The target is a SnoaL-like domain protein from Meiothermus. Its site is a mostly helical surface where nonpolar side chains lie among charged ones.

Target sequence: MPTHTELFQKYLHHYAQKDLEAIAAMLAEEVHLRDWNISVRGKAEALRETARNFAEADSLEIRVLELYESANAVAAEVHIIVNDTIELYGVDVVAFDAQGQITAIRSYKGRGD

The starting design is a 72-residue minibinder: EEEMSEEEEEEEEERLLRELMAVLEEMREENGGEKGPSESFKEMSIELIIALGTPEGRAKVREFIAEYRASQ

Co-folded model of the target and the binder:
């Protein structure tokens, strides 16, 4: 079984590629997706919010600055570049169940540096 | 026209999501799935998944699924 760090990196790769089918395969049915604007529960709602983000972005680049792994979750400091101009600095936390499916994605936005 | 409760809409979205994802996976395999999805395929997937959030969009997704299945 892949490590949680490997699964986290895989999720970020699919996100940057806007690959919704690949992301869907990683989500548990009862996933919780929250950020500073929304909090939704359920795979359908989570994919819909993700799809909206993809529709609004021409390009996405996600860089992991630091990564911290626990028994059932990964937290990473991230630098996200949208459309080559908008830069976000924050923390993404992704939690996993025993089967390695994502049960939560929690994003926290920083001051922008 | 008939309106669904919030709970009924959520259940319908989940059912349609599972069917839609199965169809998209089959289409991806037919379109050379080993190479990864094309940009147009990803745009279609985005539009279809967004559509699940409204009754009108769900009707369009049902039609899409039905048309694909009939062509098999």
């Amino acid at each position: 079984m892949p490590t949680h760090t490997e699964l986290f990196q895989k999720y970020l790769h699919h996100y940057a590629q806007k690959d919704l089918e690949a992301i869907a395969a990683m989500l548990a049915e009862e996933v919780h997706l929250r950020d500073w604007n929304i909090s939704v529960r359920g795979k359908a709602e989570a994919l819909r919010e993700t799809a909206r983000n993809f529709a609004e972005a021409d390009s996405l680049e996600i860089r992991v600055l630091e990564l911290y792994e626990s028994a059932n979750a990964v937290a990473a400091e991230v630098h996200i570049i949208v459309n080559d101009t908008i830069e976000l600095y924050g923390v993404d936390v992704v939690a996993f169940d025993a089967q390695g499916q994502i049960t939560a994605i929690r994003s926290y936005k920083g001051r922008g540096d | 026209e008939e309106e669904m409760s919030e709970e009924e809409e959520e259940e319908e979205e989940e059912r349609l999501l599972r069917e839609l994802m199965a169809v998209l996976e089959e289409m991806r395999e037919e379109n050379g799935g080993e190479k990864g999805p094309s940009e147009s395929f990803k745009e279609m997937s985005i539009e279809l998944i967004i559509a699940l959030g409204t009754p009108e969009g769900r009707a369009k997704v049902r039609e899409f699924i039905a048309e694909y299945r009939a062509s098999q």

All structures and binding effects described here come from computational prediction, not from laboratory experiments.

Initially, binder helix 1 runs past target Glu21, Ala44, Glu45, Leu47 and Arg48. Helix 2 rests on a patch that includes target Leu20, Ala51, Phe54 and Ala55, and the connecting loop meets target Asp19. Each design mutates the parent sequence, meaning the best binder so far.

## Design 1

Problem: Predict the consequence of E13R, E14K and P37K for target engagement.

Solution: Probably far weaker engagement, with no reliable placement of the binder. In the parent, Glu13 forms a salt bridge with target Arg48, Glu14 lies near target Glu45, and loop residue Pro37 touches target Asp19. Arginine at 13 may turn attraction into repulsion, but the three effects cannot be separated.

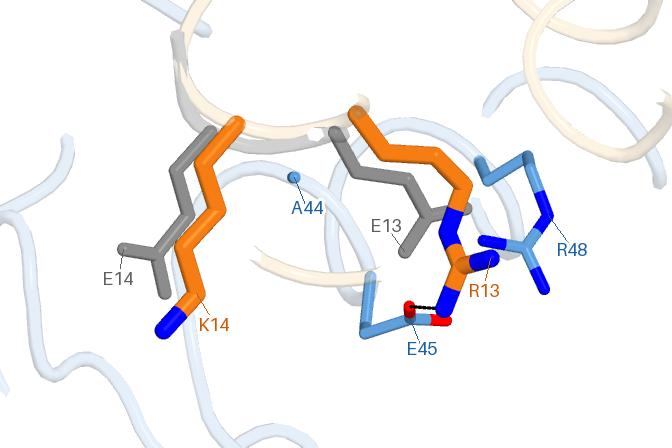
E13R and E14K near target Ala44, Glu45 and Arg48, with old side chains gray, new ones orange and target residues blue. Each close-up shows one of several predicted models, with close polar atoms joined by dashes; a bond that most other predictions lack is treated as absent in the text.

## Design 2

Problem: Does the E10K, E12D variant bind more tightly than the parent sequence?

Solution: Yes, it is predicted to bind more tightly. On helix 1, Glu10 sits near the like charge of target Glu45, whereas Lys10 forms a salt bridge with it. Position 12 makes no lasting target contact either way, so the charge reversal is the likelier cause. Both mutations carry forward.

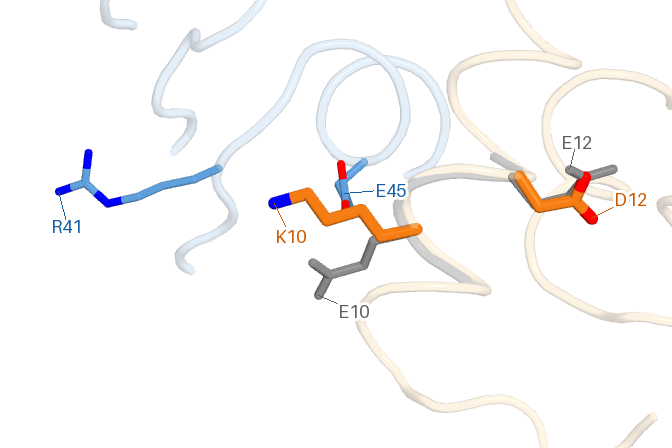
E10K and E12D with target Arg41 and Glu45.

## Design 3

Problem: If you try M21G and G53Y, what outcome for binding do you anticipate?

Solution: A large predicted decline, leaving the binding geometry uncertain. Glycine removes the Met21 side chain that leans on target Glu21 and may loosen helix 1. On helix 2, Gly53 grazes target Arg48, where a tyrosine ring may not fit.

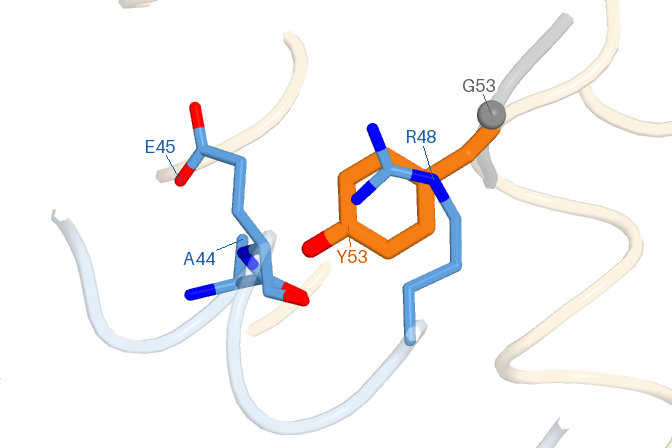
G53Y overlaid on the parent's pose, near target Ala44, Glu45 and Arg48.

## Design 4

Problem: What do L24Y, R28K and F41R mean for target engagement?

Solution: Probably no real change. Binder Tyr24 rests against target Glu21, as leucine does. Binder Arg41 replaces phenylalanine's packing on that glutamate with a salt bridge, but Lys28 loses arginine's bridge to target Asp19. Gain and loss may cancel, and the parent stays.

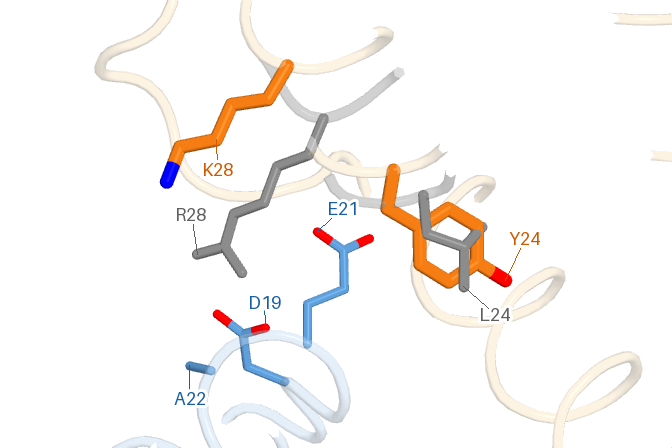
R28K and L24Y beside target Asp19, Glu21 and Ala22.

## Design 5

Problem: Do R28E, I50A and G53S tighten binding?

Solution: No; predicted binding is far weaker, and no dependable complex emerges. Glu28 puts an acid where arginine pairs with target Asp19, and Ala50 shortens a side chain covering target Ala51 and Arg52. Either could be costly, and serine at 53, near target Arg48, may also contribute.

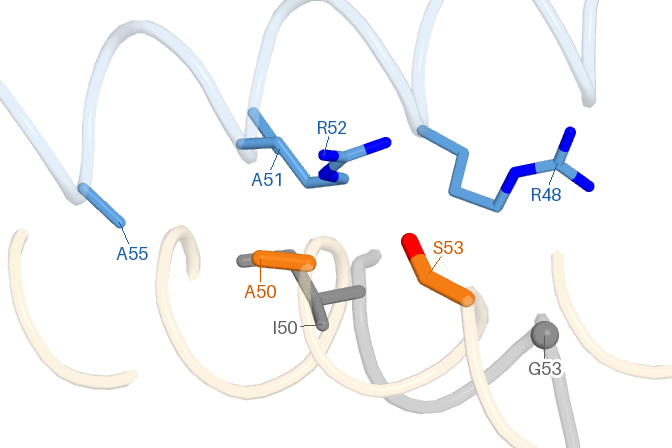
I50A and G53S with target Arg48, Ala51, Arg52 and Ala55.

## Design 6

Problem: What outcome do you anticipate from R18Y, F41M and I49E?

Solution: A steep decline in modelled binding. Binder Ile49 nestles among target Leu20, Leu47, Arg48 and Ala51; glutamate keeps only Leu20 and Ala51, and plausibly pays for bringing charge into nonpolar surroundings. Met41 also gives up phenylalanine's contact with target Glu21, while position 18 still just brushes target Glu29.

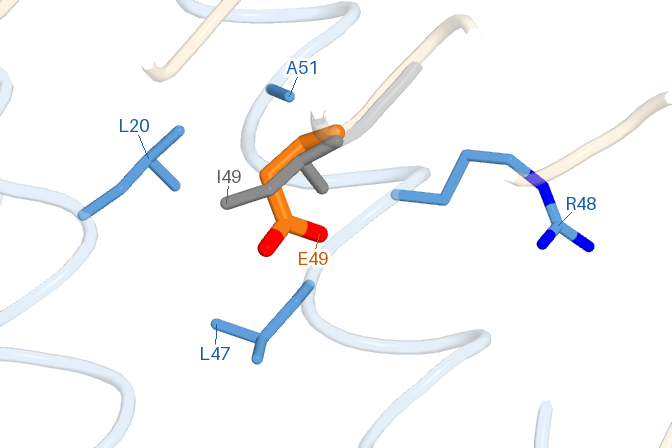
I49E among target Leu20, Leu47, Arg48 and Ala51.

## Design 7

Problem: Predict how R18N, P37E and I46L affect engagement.

Solution: Probably much weaker engagement, without a trustworthy binding arrangement. Binder Ile46 fits against target Leu20, Ala51, Phe54 and Ala55, and leucine's different branching may suit them poorly. Glu37 may also repel target Asp19. Position 18 is peripheral, but no mutation is tested alone.

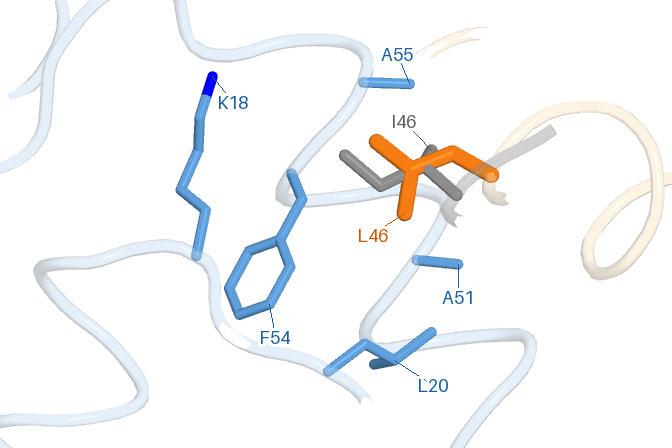
I46L with target Lys18, Leu20, Ala51, Phe54 and Ala55.

## Design 8

Problem: Does the K10N variant bind more tightly than the parent sequence?

Solution: No; binding is expected to be weaker. Neutral Asn10 loses the salt bridge to target Glu45, and a new contact between binder Lys42 and target Asp19 does not compensate. This single mutation supports the value of positive charge at 10.

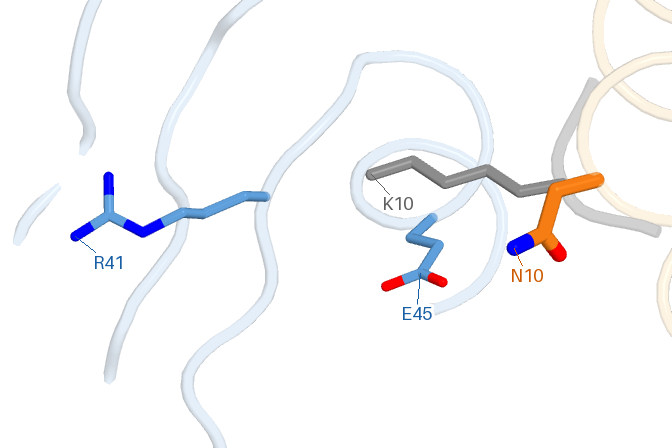
K10N near target Arg41 and Glu45.

## Design 9

Problem: If you try L17R, M21L and P37Q, what happens to binding?

Solution: A large computed decline, with the binder's position unresolved. Binder Leu17 lies against target Lys43, Ala44 and Leu47, where a long, positive arginine may be unwelcome. The other mutations alter side chains touching target Glu21 and Asp19, so the cause remains open.

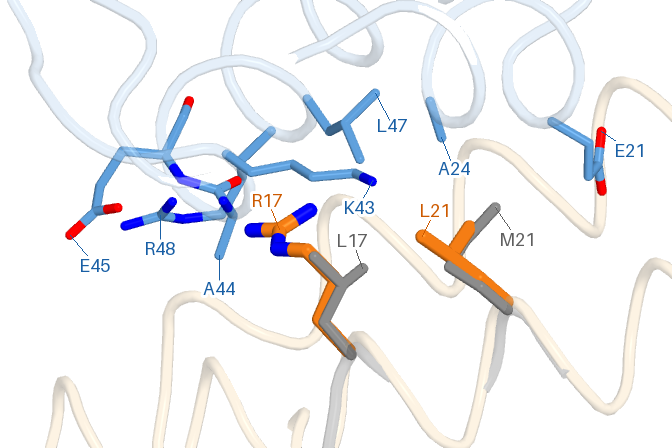
L17R and M21L overlaid on the parent's pose, near target Glu21, Ala24, Lys43, Ala44 and Leu47.

## Design 10

Problem: Predict the consequence of E14R and L52I for engagement.

Solution: Probably weaker engagement. Arg14 replaces a like-charge pairing with a salt bridge to target Glu45, while Ile52 loses only leucine's faint touch on target Arg48. These contacts do not explain the decline.

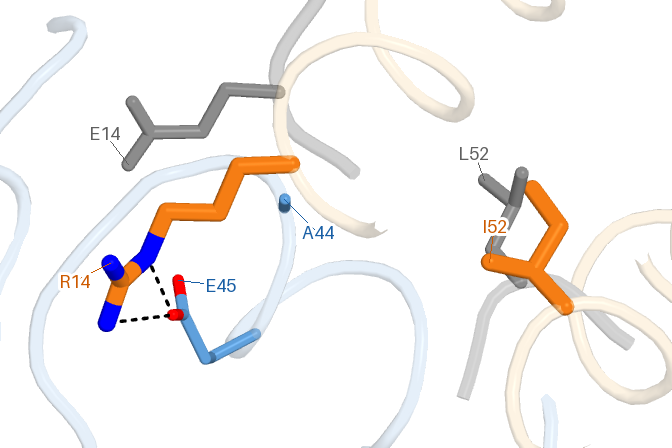
E14R and L52I with target Ala44 and Glu45.

## Design 11

Problem: Is binding tighter with K42N, S45R and L52E?

Solution: No; it is predicted to be far weaker, and no convincing docking is found. On the parent's helix 2, Lys42 hydrogen-bonds to the backbone of target Gln17, and Ser45 to target Glu21. Asparagine may be too short and arginine too bulky to replace them. The role of Glu52, near target Arg48, is unclear.

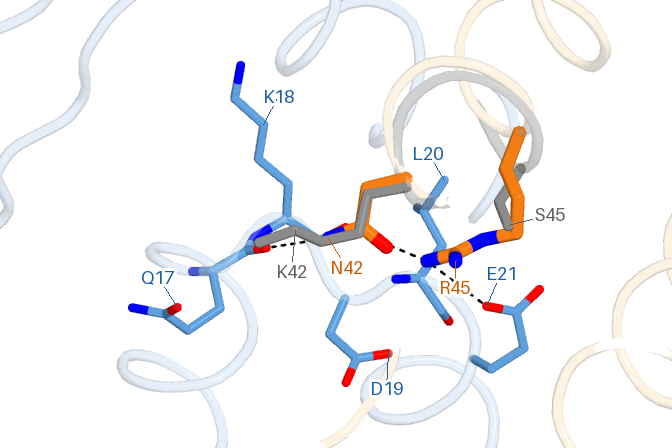
S45R and K42N beside target Gln17 through Glu21.

## Design 12

Problem: What do you anticipate from E13W and K42S?

Solution: A large decline in predicted binding. Trp13 lies against target Arg48 but cannot replace glutamate's salt bridge. Ser42 only skims target Gln17 and Lys18, losing the backbone hydrogen bond, and binder Ile46 slips off target Ala51. The added bulk apparently cannot offset these losses.

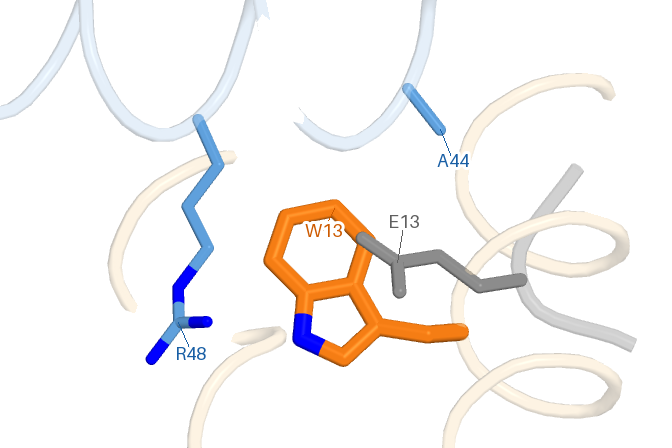
E13W near target Ala44 and Arg48.

## Design 13

Problem: How do E13D, R18M and S45N change engagement?

Solution: They probably weaken it. Asp13 keeps its charge but seems too short to bridge to target Arg48. Asn45 loses serine's hydrogen bond to target Glu21, and Met18 merely grazes target Glu29 and Lys43. Binder Lys42 replaces Pro37 against target Asp19, while binder Ile50 leaves target Arg52.

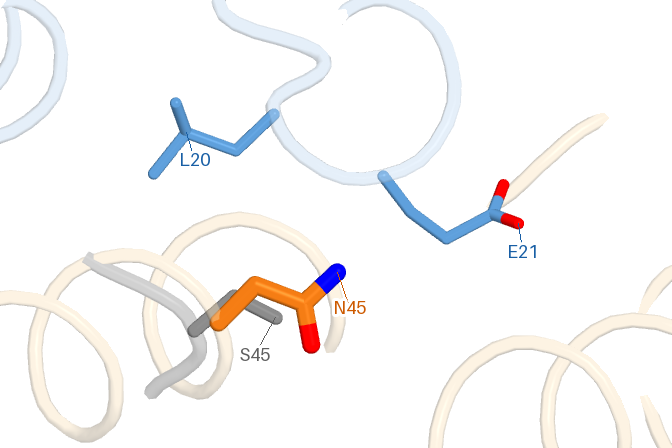
S45N beside target Leu20 and Glu21.

## Design 14

Problem: Does the L17T variant bind more tightly than the parent sequence?

Solution: Yes, modelled binding is tighter. Thr17 keeps leucine's contact with target Ala44 but releases target Lys43 and Leu47. Binder Met21 now reaches that Leu47, and binder Arg28 meets target Glu21. The smaller side chain may let helix 1 settle more favorably. L17T carries forward.

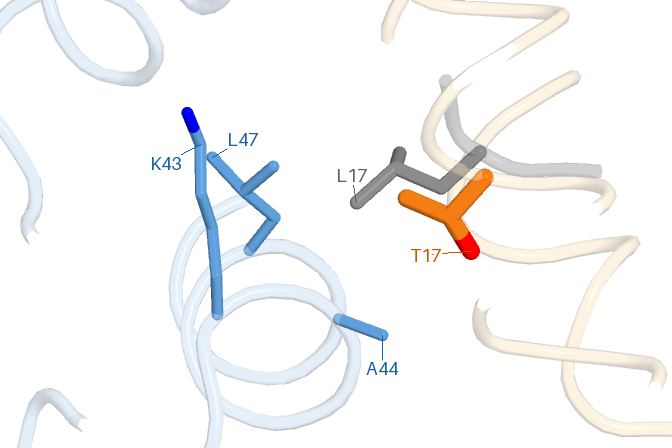
L17T with target Lys43, Ala44 and Leu47.

## Design 15

Problem: If you try E25R, I49V and I50L, what outcome do you anticipate?

Solution: A predicted improvement. On helix 1, Arg25 keeps glutamate's packing against target Glu21 and adds a salt bridge, while Val49 and Leu50 touch the same target residues as before. Binder Arg28 now bridges to target Glu21 too, as binder Leu24 and Phe41 withdraw from it. Binder Met21 gains target Ala24, and binder Lys42 gains target Asp19. Better charge pairing is a plausible cause, though not isolated. All three mutations carry forward.

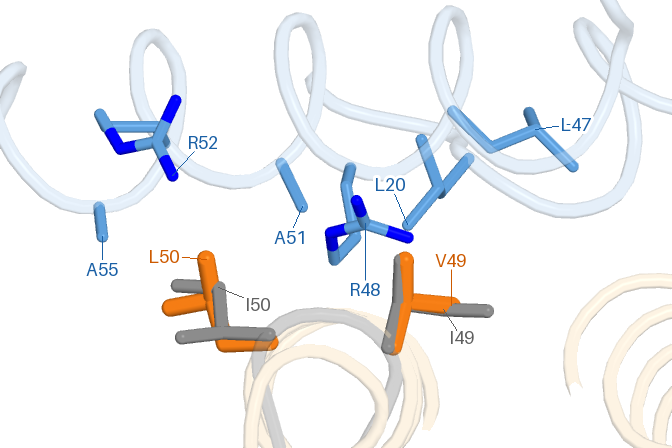
I49V and I50L against target Leu20, Leu47, Arg48, Ala51, Arg52 and Ala55.

## Design 16

Problem: Predict the consequence of K10E, R25I and R28H for engagement.

Solution: Probably far weaker engagement. Ile25 touches target Glu21 without a salt bridge, and His28 loses the bridges to target Asp19 and Glu21. Binder Lys10 by now only brushes target Arg41 and Glu45, and glutamate makes no stable contact there. A regained hydrogen bond from binder Ser45 to target Glu21 seems too little to offset the lost charge pairs.

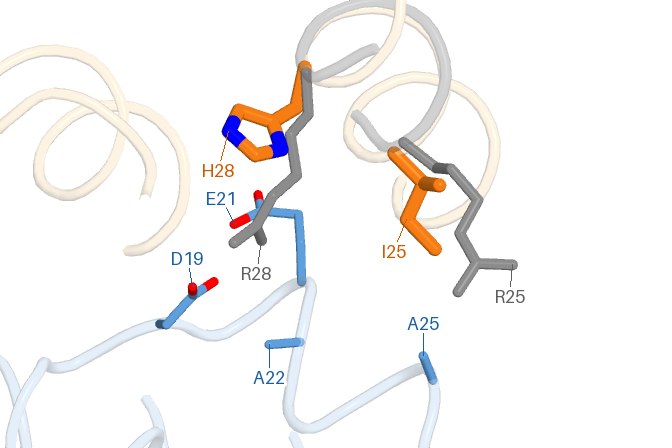
R25I and R28H near target Asp19, Glu21, Ala22 and Ala25.

## Design 17

Problem: Does M4L make binding tighter?

Solution: No, predicted binding is essentially unchanged. Position 4 lies in a loop near the binder's N-terminus, where neither side chain holds a target contact. The parent stays.

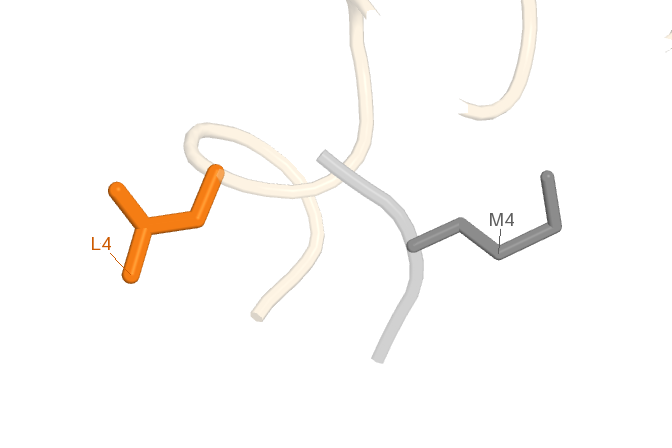
M4L, with the old binder overlaid on the new pose and no target residue near enough to draw.

## What the predictions favor

Design 15 is the best overall, combining E10K, E12D, L17T, E25R, I49V and I50L. It is predicted to bind far better than the start, through a confidently modelled interface.

Final sequence: EEEMSEEEEKEDEERLTRELMAVLREMREENGGEKGPSESFKEMSIELVLALGTPEGRAKVREFIAEYRASQ

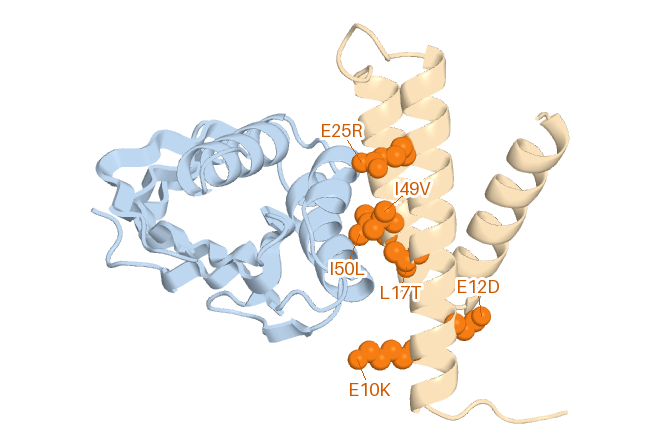
The final complex, with the target pale blue, the binder pale orange and side chains that differ from the start as orange spheres.

The predictions favor a nonpolar core on helix 2, with binder Ile46, Val49 and Leu50 covering the patch around target Leu20, Leu47, Ala51 and Phe54. On helix 1, they favor a compact Thr17 against target Ala44 and a flexible Met21 reaching target Ala24 and Leu47.

Around that core, they favor complementary charges with enough reach: binder Arg25 and Arg28 at the acidic patch of target Asp19 and Glu21, binder Glu13 at target Arg48, and binder Lys10 near target Glu45, although that contact ends up marginal. The long binder Lys42 reaches the backbone of target Gln17, and binder Pro37 rests on target Asp19.

They appear to disfavor charge at binder positions 17 and 49, drastic shortening at 21 and 50, and loss of the polar contacts at 13, 25, 28 and 42 without compensation, though these lessons come from combined mutations. Even conservative swaps such as I46L and E13D occur in poorer designs, and an added salt bridge does not guarantee better predicted binding.